Mutating a minibinder against a bacterial zinc-specific metallo-regulatory protein

The starting design was a 75-residue minibinder modelled against the edge of a beta sheet in its target, a bacterial zinc-specific metallo-regulatory protein. All structures and binding effects described here were computed, and none was measured.

Target: MERSTRQRQAIRDTLREADRPLSPGEILEHARQQVPGLGIATVYRTINALVEEGSVVVVDLPGEAARYEMAGKQHHHHFHCTSCGKVFELMACPGDLSWLAPPGFRAERHEIVLYGSCPDCPGA

Starting binder: DKEYELRIDIEILPGGKVKIEIFFYGKGKELPPPIKIEAFEEYDKEKKMYYVVLFNKEKKKSAKIYLGDLKLKKQ

A model of the two together, with the target as the first chain:
Amino acid sequence: MERSTRQRQAIRDTLREADRPLSPGEILEHARQQVPGLGIATVYRTINALVEEGSVVVVDLPGEAARYEMAGKQHHHHFHCTSCGKVFELMACPGDLSWLAPPGFRAERHEIVLYGSCPDCPGA
Amino acid sequence: DKEYELRIDIEILPGGKVKIEIFFYGKGKELPPPIKIEAFEEYDKEKKMYYVVLFNKEKKKSAKIYLGDLKLKKQ
Repeated sequence: MERSTRQRQAIRDTLREADRPLSPGEILEHARQQVPGLGIATVYRTINALVEEGSVVVVDLPGEAARYEMAGKQHHHHFHCTSCGKVFELMACPGDLSWLAPPGFRAERHEIVLYGSCPDCPGA
Repeated sequence: DKEYELRIDIEILPGGKVKIEIFFYGKGKELPPPIKIEAFEEYDKEKKMYYVVLFNKEKKKSAKIYLGDLKLKKQ
């Protein structure tokens, strides 16, 4: 059994093997390669449980559906493809960006999101 | 007391043009007028990858954001 254990493992493996944050639909598509009968509701339930236990984090972009990735990764930023909707990891960090703050203010932390067309998208 | 999180949204446009929005959030102070920032996409021949440059001419400060495996086609 069993079925729930195989389902959870398939979802966890999908996220562990991913090199980018995935949407629930993308998780379903990949996990169905191991568990063909997997439903989207199970994906949501499993993701929510993994987030609650701290093994998965939410990548929440304003105006966009949530994406999910394994917790514990190094500090990274995100690239959002406006053509296909995929979100990618952007591992390079430019370092100190405090100079972007207005005079007299400090930015203690920063998050960078790039928007563009990824290499997998057609040039048309 | 003045802890802010800085979010930088960078839209890469055809022809290497770049649109940028900068957000501050945290304690609820209003921001002063925006700092002038220039942004553009460049190719680093030695690293064989694209990067976005952020540049403030008045402060003479810049930052490079390398795109790694995310190679963006020029239009």

The binder's first strand, from Y4 to I12, paired through backbone hydrogen bonds with target E108 to Y115. Beside it, binder F24, L31 and P32 gathered around target P102, while I37, N56 and K61 lay against target W99. Farther along, binder I65 touched target P94 and I112, and L70 touched target F79 and F88. Each round mutated the best design so far, called the parent sequence.

Round 1 introduced D9E+L54K+L70F, and the design ranked far lower. No reliable pose emerged, so the new contacts could not be read. Putting a charge at binder position 54, near target W99, or a larger ring at 70, where leucine had met target F79 and F88, may have been disruptive.

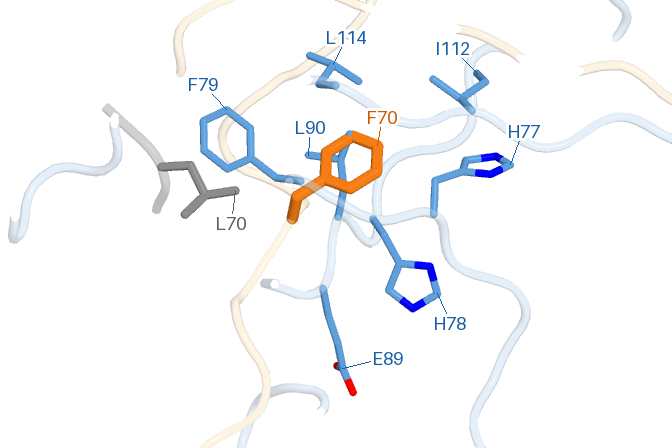
L70F laid onto the parent's pose near target F79, L90 and L114, with the old side chain gray, the new one orange and target residues blue. These views use one predicted model apiece and draw its polar contacts as dashes; the text follows the consensus of the predictions, so the two can differ.

In round 2, I10L+E11S+K59S left the ranking about level, and the parent stayed. Binder L10 preserved the backbone bonds to target V113 and Y115 and the packing on L114. The serines largely withdrew from target Y115 and W99, suggesting that the longer side chains were dispensable here.

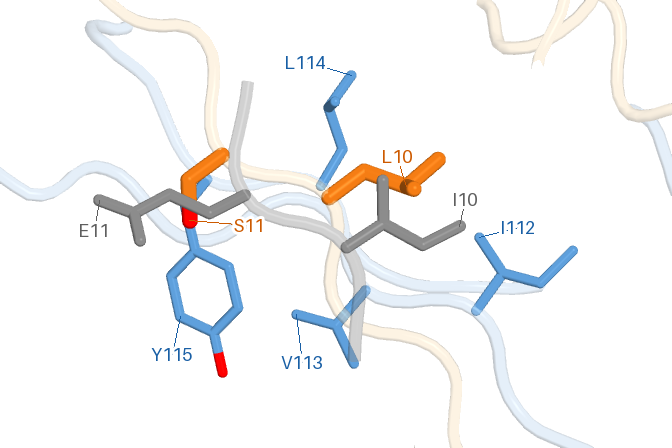
I10L and E11S beside target I112, V113, L114 and Y115.

F24I+K29V+N56M, in round 3, made no appreciable difference and was not kept. Binder I24 exchanged target A101 for F105, V29 also reached F105, and M56 added target L100 to its W99 contact. This extra nonpolar packing brought no net predicted benefit.

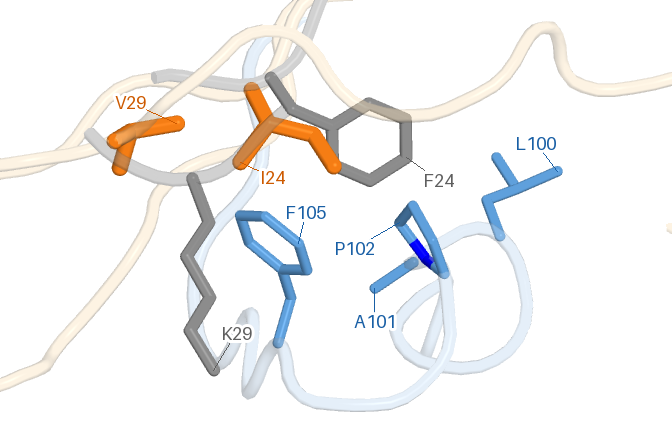
F24I and K29V near target L100, A101, P102 and F105.

With E3R+I22V+K61A in round 4, the modelled interface deteriorated sharply. The binder found no dependable placement. Shortening K61 removed a side chain that had rested on target W99, and I22V trimmed one near target L100, but neither could be separated from the charge reversal beside target E108.

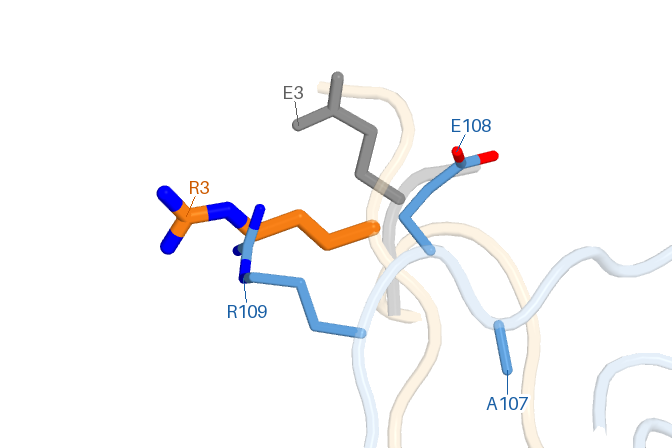
E3R overlaid on the parent's pose by target A107, E108 and R109.

Round 5 tried Y4Q+E5L+I8V, which ranked higher and became the parent sequence. Binder Q4 added a backbone bond to target R109 and more contact with E108. L5 gave up a salt bridge to R109 but lay across target R109, H110 and E111, whose side chains offer carbon surface as well as polar groups. V8 lost packing on target L100 and I112 while keeping its backbone bonds. Closer pairing at the start of the strand may have outweighed those losses.

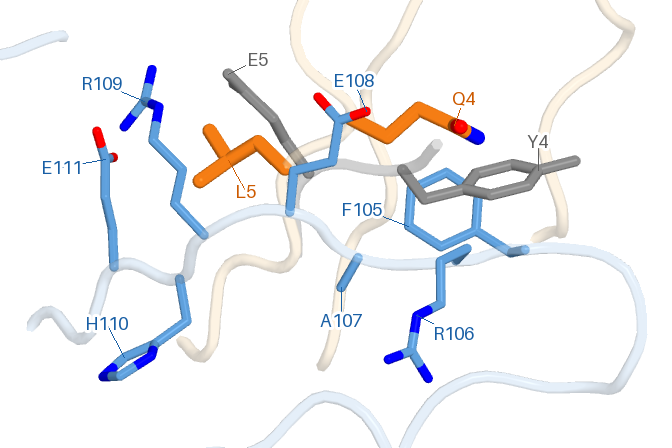
Y4Q and E5L along target F105 to E111.

P32R+L54T, in round 6, was expected to hurt binding and was dropped. Binder R32 still touched target P102 and F105, although it lacked proline's rigidity. T54 lost the leucine's contact with target L100 and only grazed W99, so a small polar residue may have left this hydrophobic patch underfilled.

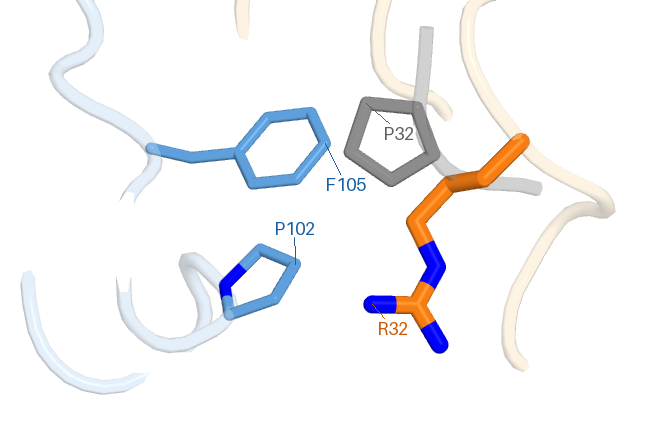
P32R next to target P102 and F105.

In round 7, I12L+I65F+K74N improved the modelled interface and was carried forward. Binder F65 retained target P94 and I112 and extended to L90 and A92, while L12 added packing on target L114. N74 made no lasting contact. Fuller coverage of nonpolar surface was a plausible cause, though the mutations were not tested singly.

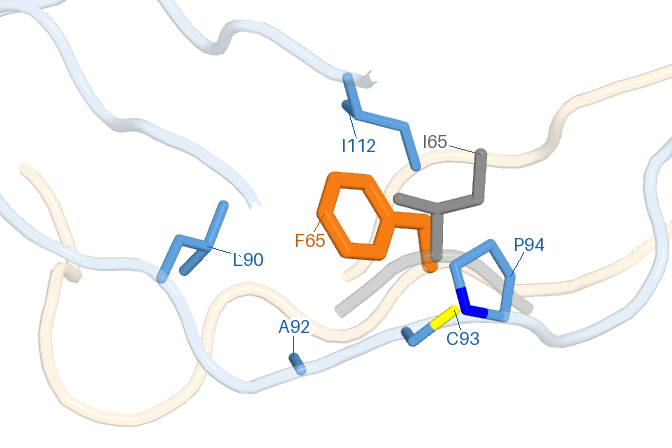
I65F among target L90, A92, C93, P94 and I112.

Round 8 brought L5W+L6K+K59I, and the result ranked far below the parent. Binder W5 touched only target R109, losing H110 and E111. K6 hydrogen-bonded to the backbone of target L97 but left L100 and A101, and placing a charge in leucine's largely nonpolar site was probably costly. I59 lost the lysine's bond to the target A101 backbone.

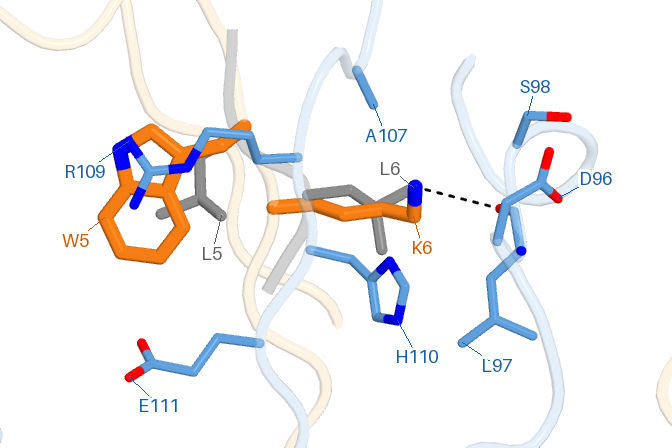
L6K and L5W with target L97, A107 and R109 to E111.

Q4R+L54F, in round 9, was expected to help binding and gave the next parent sequence. Binder R4 kept the backbone pairing and formed a salt bridge with target E108. F54 covered target L100 as well as L97, and binder K2 gained a salt bridge to target D60. Both charge matching and a larger hydrophobic side chain could have contributed.

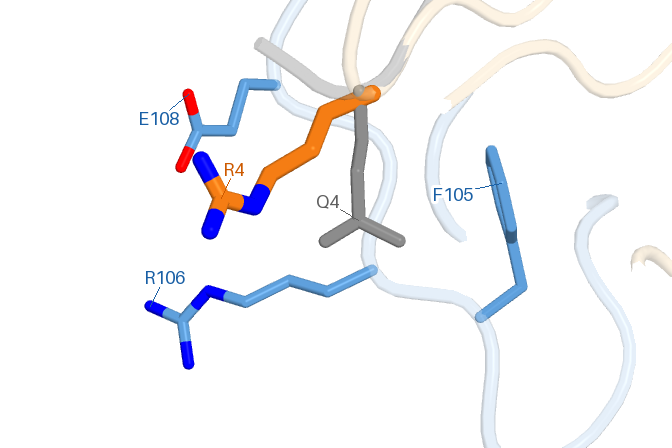
Q4R near target F105, R106 and E108.

Round 10 tested L6I+F55I+K71Y, which ranked alongside the parent without replacing it. Binder I6 traded target L97 and H110 for S98 but held A107 and its backbone bonds. Positions 55 and 71 only brushed the target before and after, which may explain their tolerance.

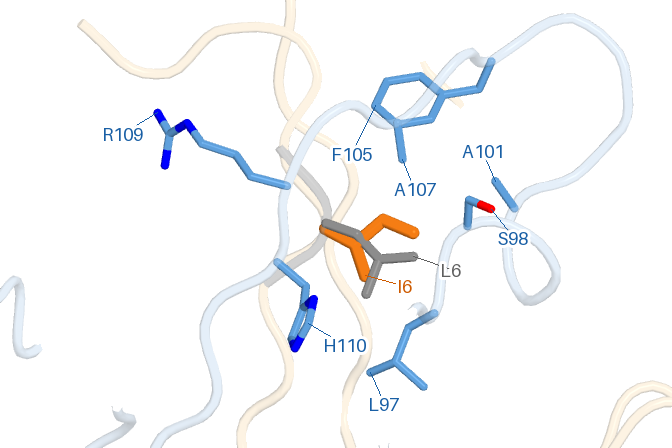
L6I surrounded by target L97, S98, A107 and H110.

The modelled interface deteriorated with R7M+L31S in round 11, and the pair was discarded. Binder R7 had formed a salt bridge with target E111 and hydrogen bonds to Y115 and the D60 backbone, none of which methionine reproduced. S31 also drew away from target F105, so either polar or nonpolar losses could have been responsible.

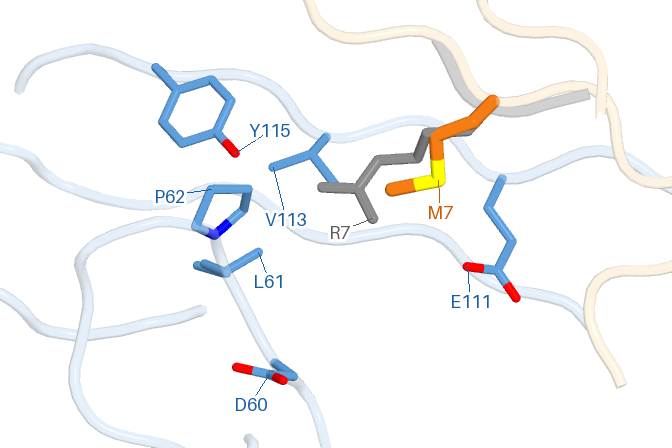
R7M near target D60, E111, V113 and Y115.

In round 12, R4Q+F24L ranked lower. Returning to glutamine removed the salt bridge to target E108, and this time the residue lost its steady backbone pairing too. Binder L24 kept target P102 and F105 but not A101. Since isoleucine at 24 had been tolerated earlier, position 4 was the likelier source, although unproven.

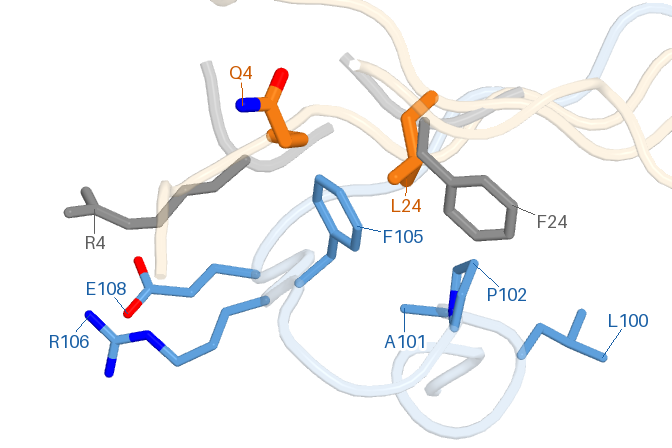
R4Q and F24L with target A101, P102, F105 and E108.

L6I+I35V+F55I left the modelled interface roughly as good in round 13, and the parent was retained. Binder I6 again met target S98 and A107, V35 gave up a marginal contact with target L100, and I55 stayed peripheral. Isoleucine again appeared an acceptable substitute at position 6.

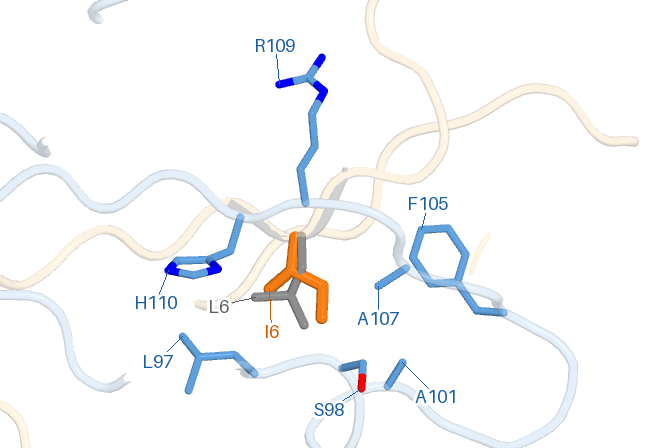
L6I beside target L97, S98, A107 and H110.

Round 14 combined R4L+A63V+Q75V, which was expected to hurt binding badly. Binder L4 lost the salt bridge and bonded to the backbone of target R106 instead of E108 and R109, while K2 left target D60 for G104 and F105. V63 added target P94 to its W99 contact, and V75 stayed clear. The displaced start of the strand was a likely cause.

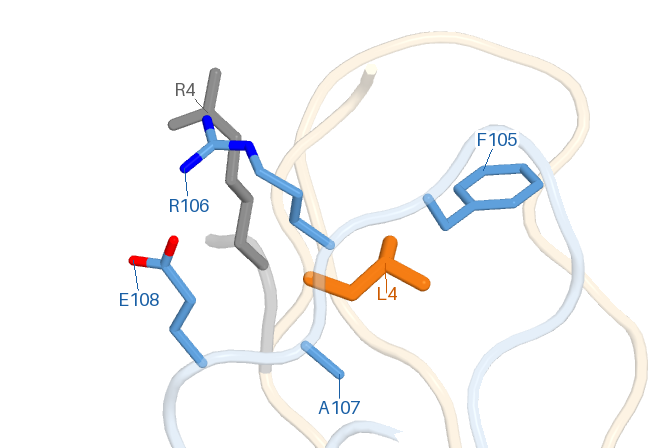
R4L along target F105, R106, A107 and E108.

I22V+F24R+K61L ranked much lower in round 15. Binder R24 held target F105 but lost A101 and P102, and the neighbouring binder L31 came off F105. V22 and L61 kept their contacts with target L100 and W99, respectively. A charge within this nonpolar cluster seemed unsuitable, but round 4 had also changed positions 22 and 61, so they remained suspect.

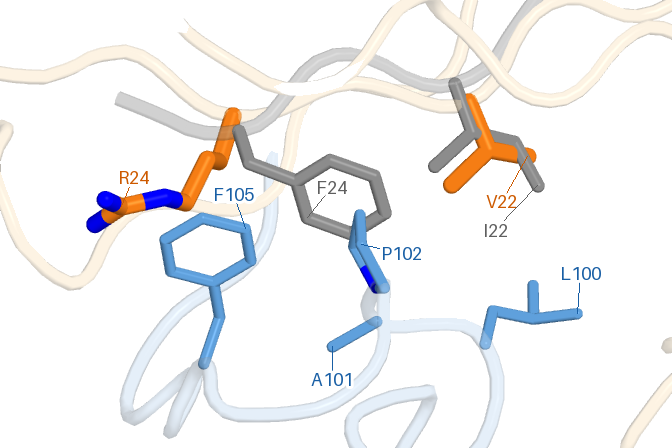
F24R and I22V facing target L100, A101, P102 and F105.

In round 16, F55V+N56T+S62G was predicted to hurt. Binder T56 still rested on target W99 but lost asparagine's hydrogen bond to its backbone, and binder K59 stopped packing there. Positions 55 and 62 remained marginal. A looser hold on W99 was one explanation, and glycine may also have destabilised its strand.

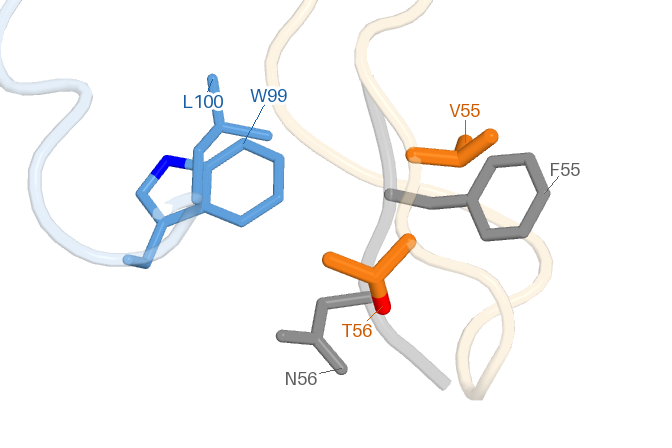
N56T and F55V by target W99 and L100, with the old binder laid onto the new pose.

With V8S+E11Q+F65Y in round 17, the modelled interface deteriorated markedly. The pose shifted, binder S8 lost the backbone bonds to target E111 and V113, and Q11 made no stable contact. Y65 hydrogen-bonded to the target A92 backbone but left L90 and C93. Serine's weaker strand preference, or a hydroxyl in the nonpolar site at 65, could have prompted the shift.

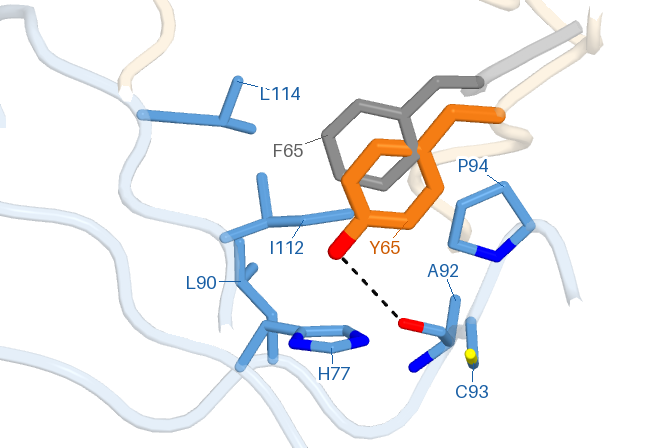
F65Y among target L90, A92, C93, P94 and I112.

Round 18 made E11K+L31G+A63E, and the design fell far down the ranking. Binder K11 gained packing on target Y115, but G31 lost target F105, E63 hardly touched target W99, and binder N56 lost its bond to that residue. Removing a hydrophobic side chain and placing a carboxylate beside tryptophan probably outweighed the gain.

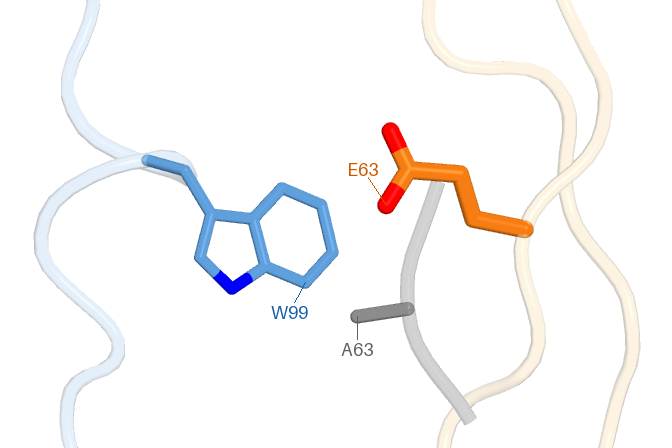
A63E beside target W99, with the old binder superposed on the new pose.

R4L+L6V+Y66L, in round 19, was predicted to hurt severely. As in round 14, binder L4 paired with target R106 and K2 abandoned target D60. The smaller V6 kept its backbone bonds but lost target L97 and A107, while position 66 still only skimmed target A92. The repeated displacement pointed to leucine at 4, possibly compounded by poorer filling at 6.

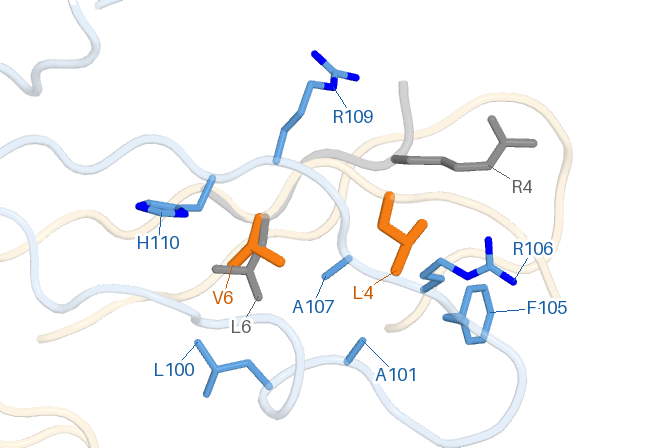
L6V and R4L near target F105, R106, A107, R109 and H110.

The best design was the one from round 9, carrying Y4R+E5L+I8V+I12L+L54F+I65F+K74N relative to the start. It ranked far higher than the starting design, and its interface was predicted with confidence.

Final binder: DKERLLRVDIELLPGGKVKIEIFFYGKGKELPPPIKIEAFEEYDKEKKMYYVVFFNKEKKKSAKFYLGDLKLKNQ

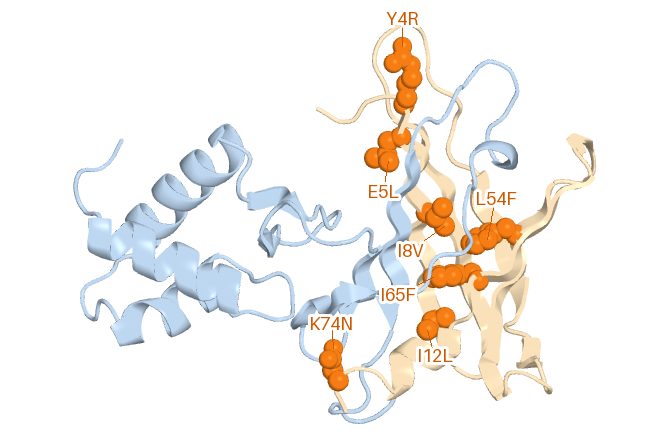
The final complex, with the target pale blue, the binder pale orange and side chains that differ from the start shown as orange spheres.

Overall, the predictions favored a binder strand paired with target E108 to Y115, with arginine at binder positions 4 and 7 facing target E108 and E111, and K2 reaching target D60. Along that strand they favored leucine at 5 and 12, leucine or isoleucine at 6, and valine at 8. Around it, they favored phenylalanine at binder 54 against target L97 and L100, phenylalanine at 65 against target L90, P94 and I112, and nonpolar residues at 24, 31 and 32 around target P102 and F105. Binder N56, K61 and a small A63 covered target W99.

The models argued against leucine at binder position 4, loss of the arginine at 7, charges at 6, 24, 54 or 63, a very small residue at 31, and added hydroxyls at 8 or 65. Because every round combined mutations, these preferences remained inferences, firmest where separate rounds agreed.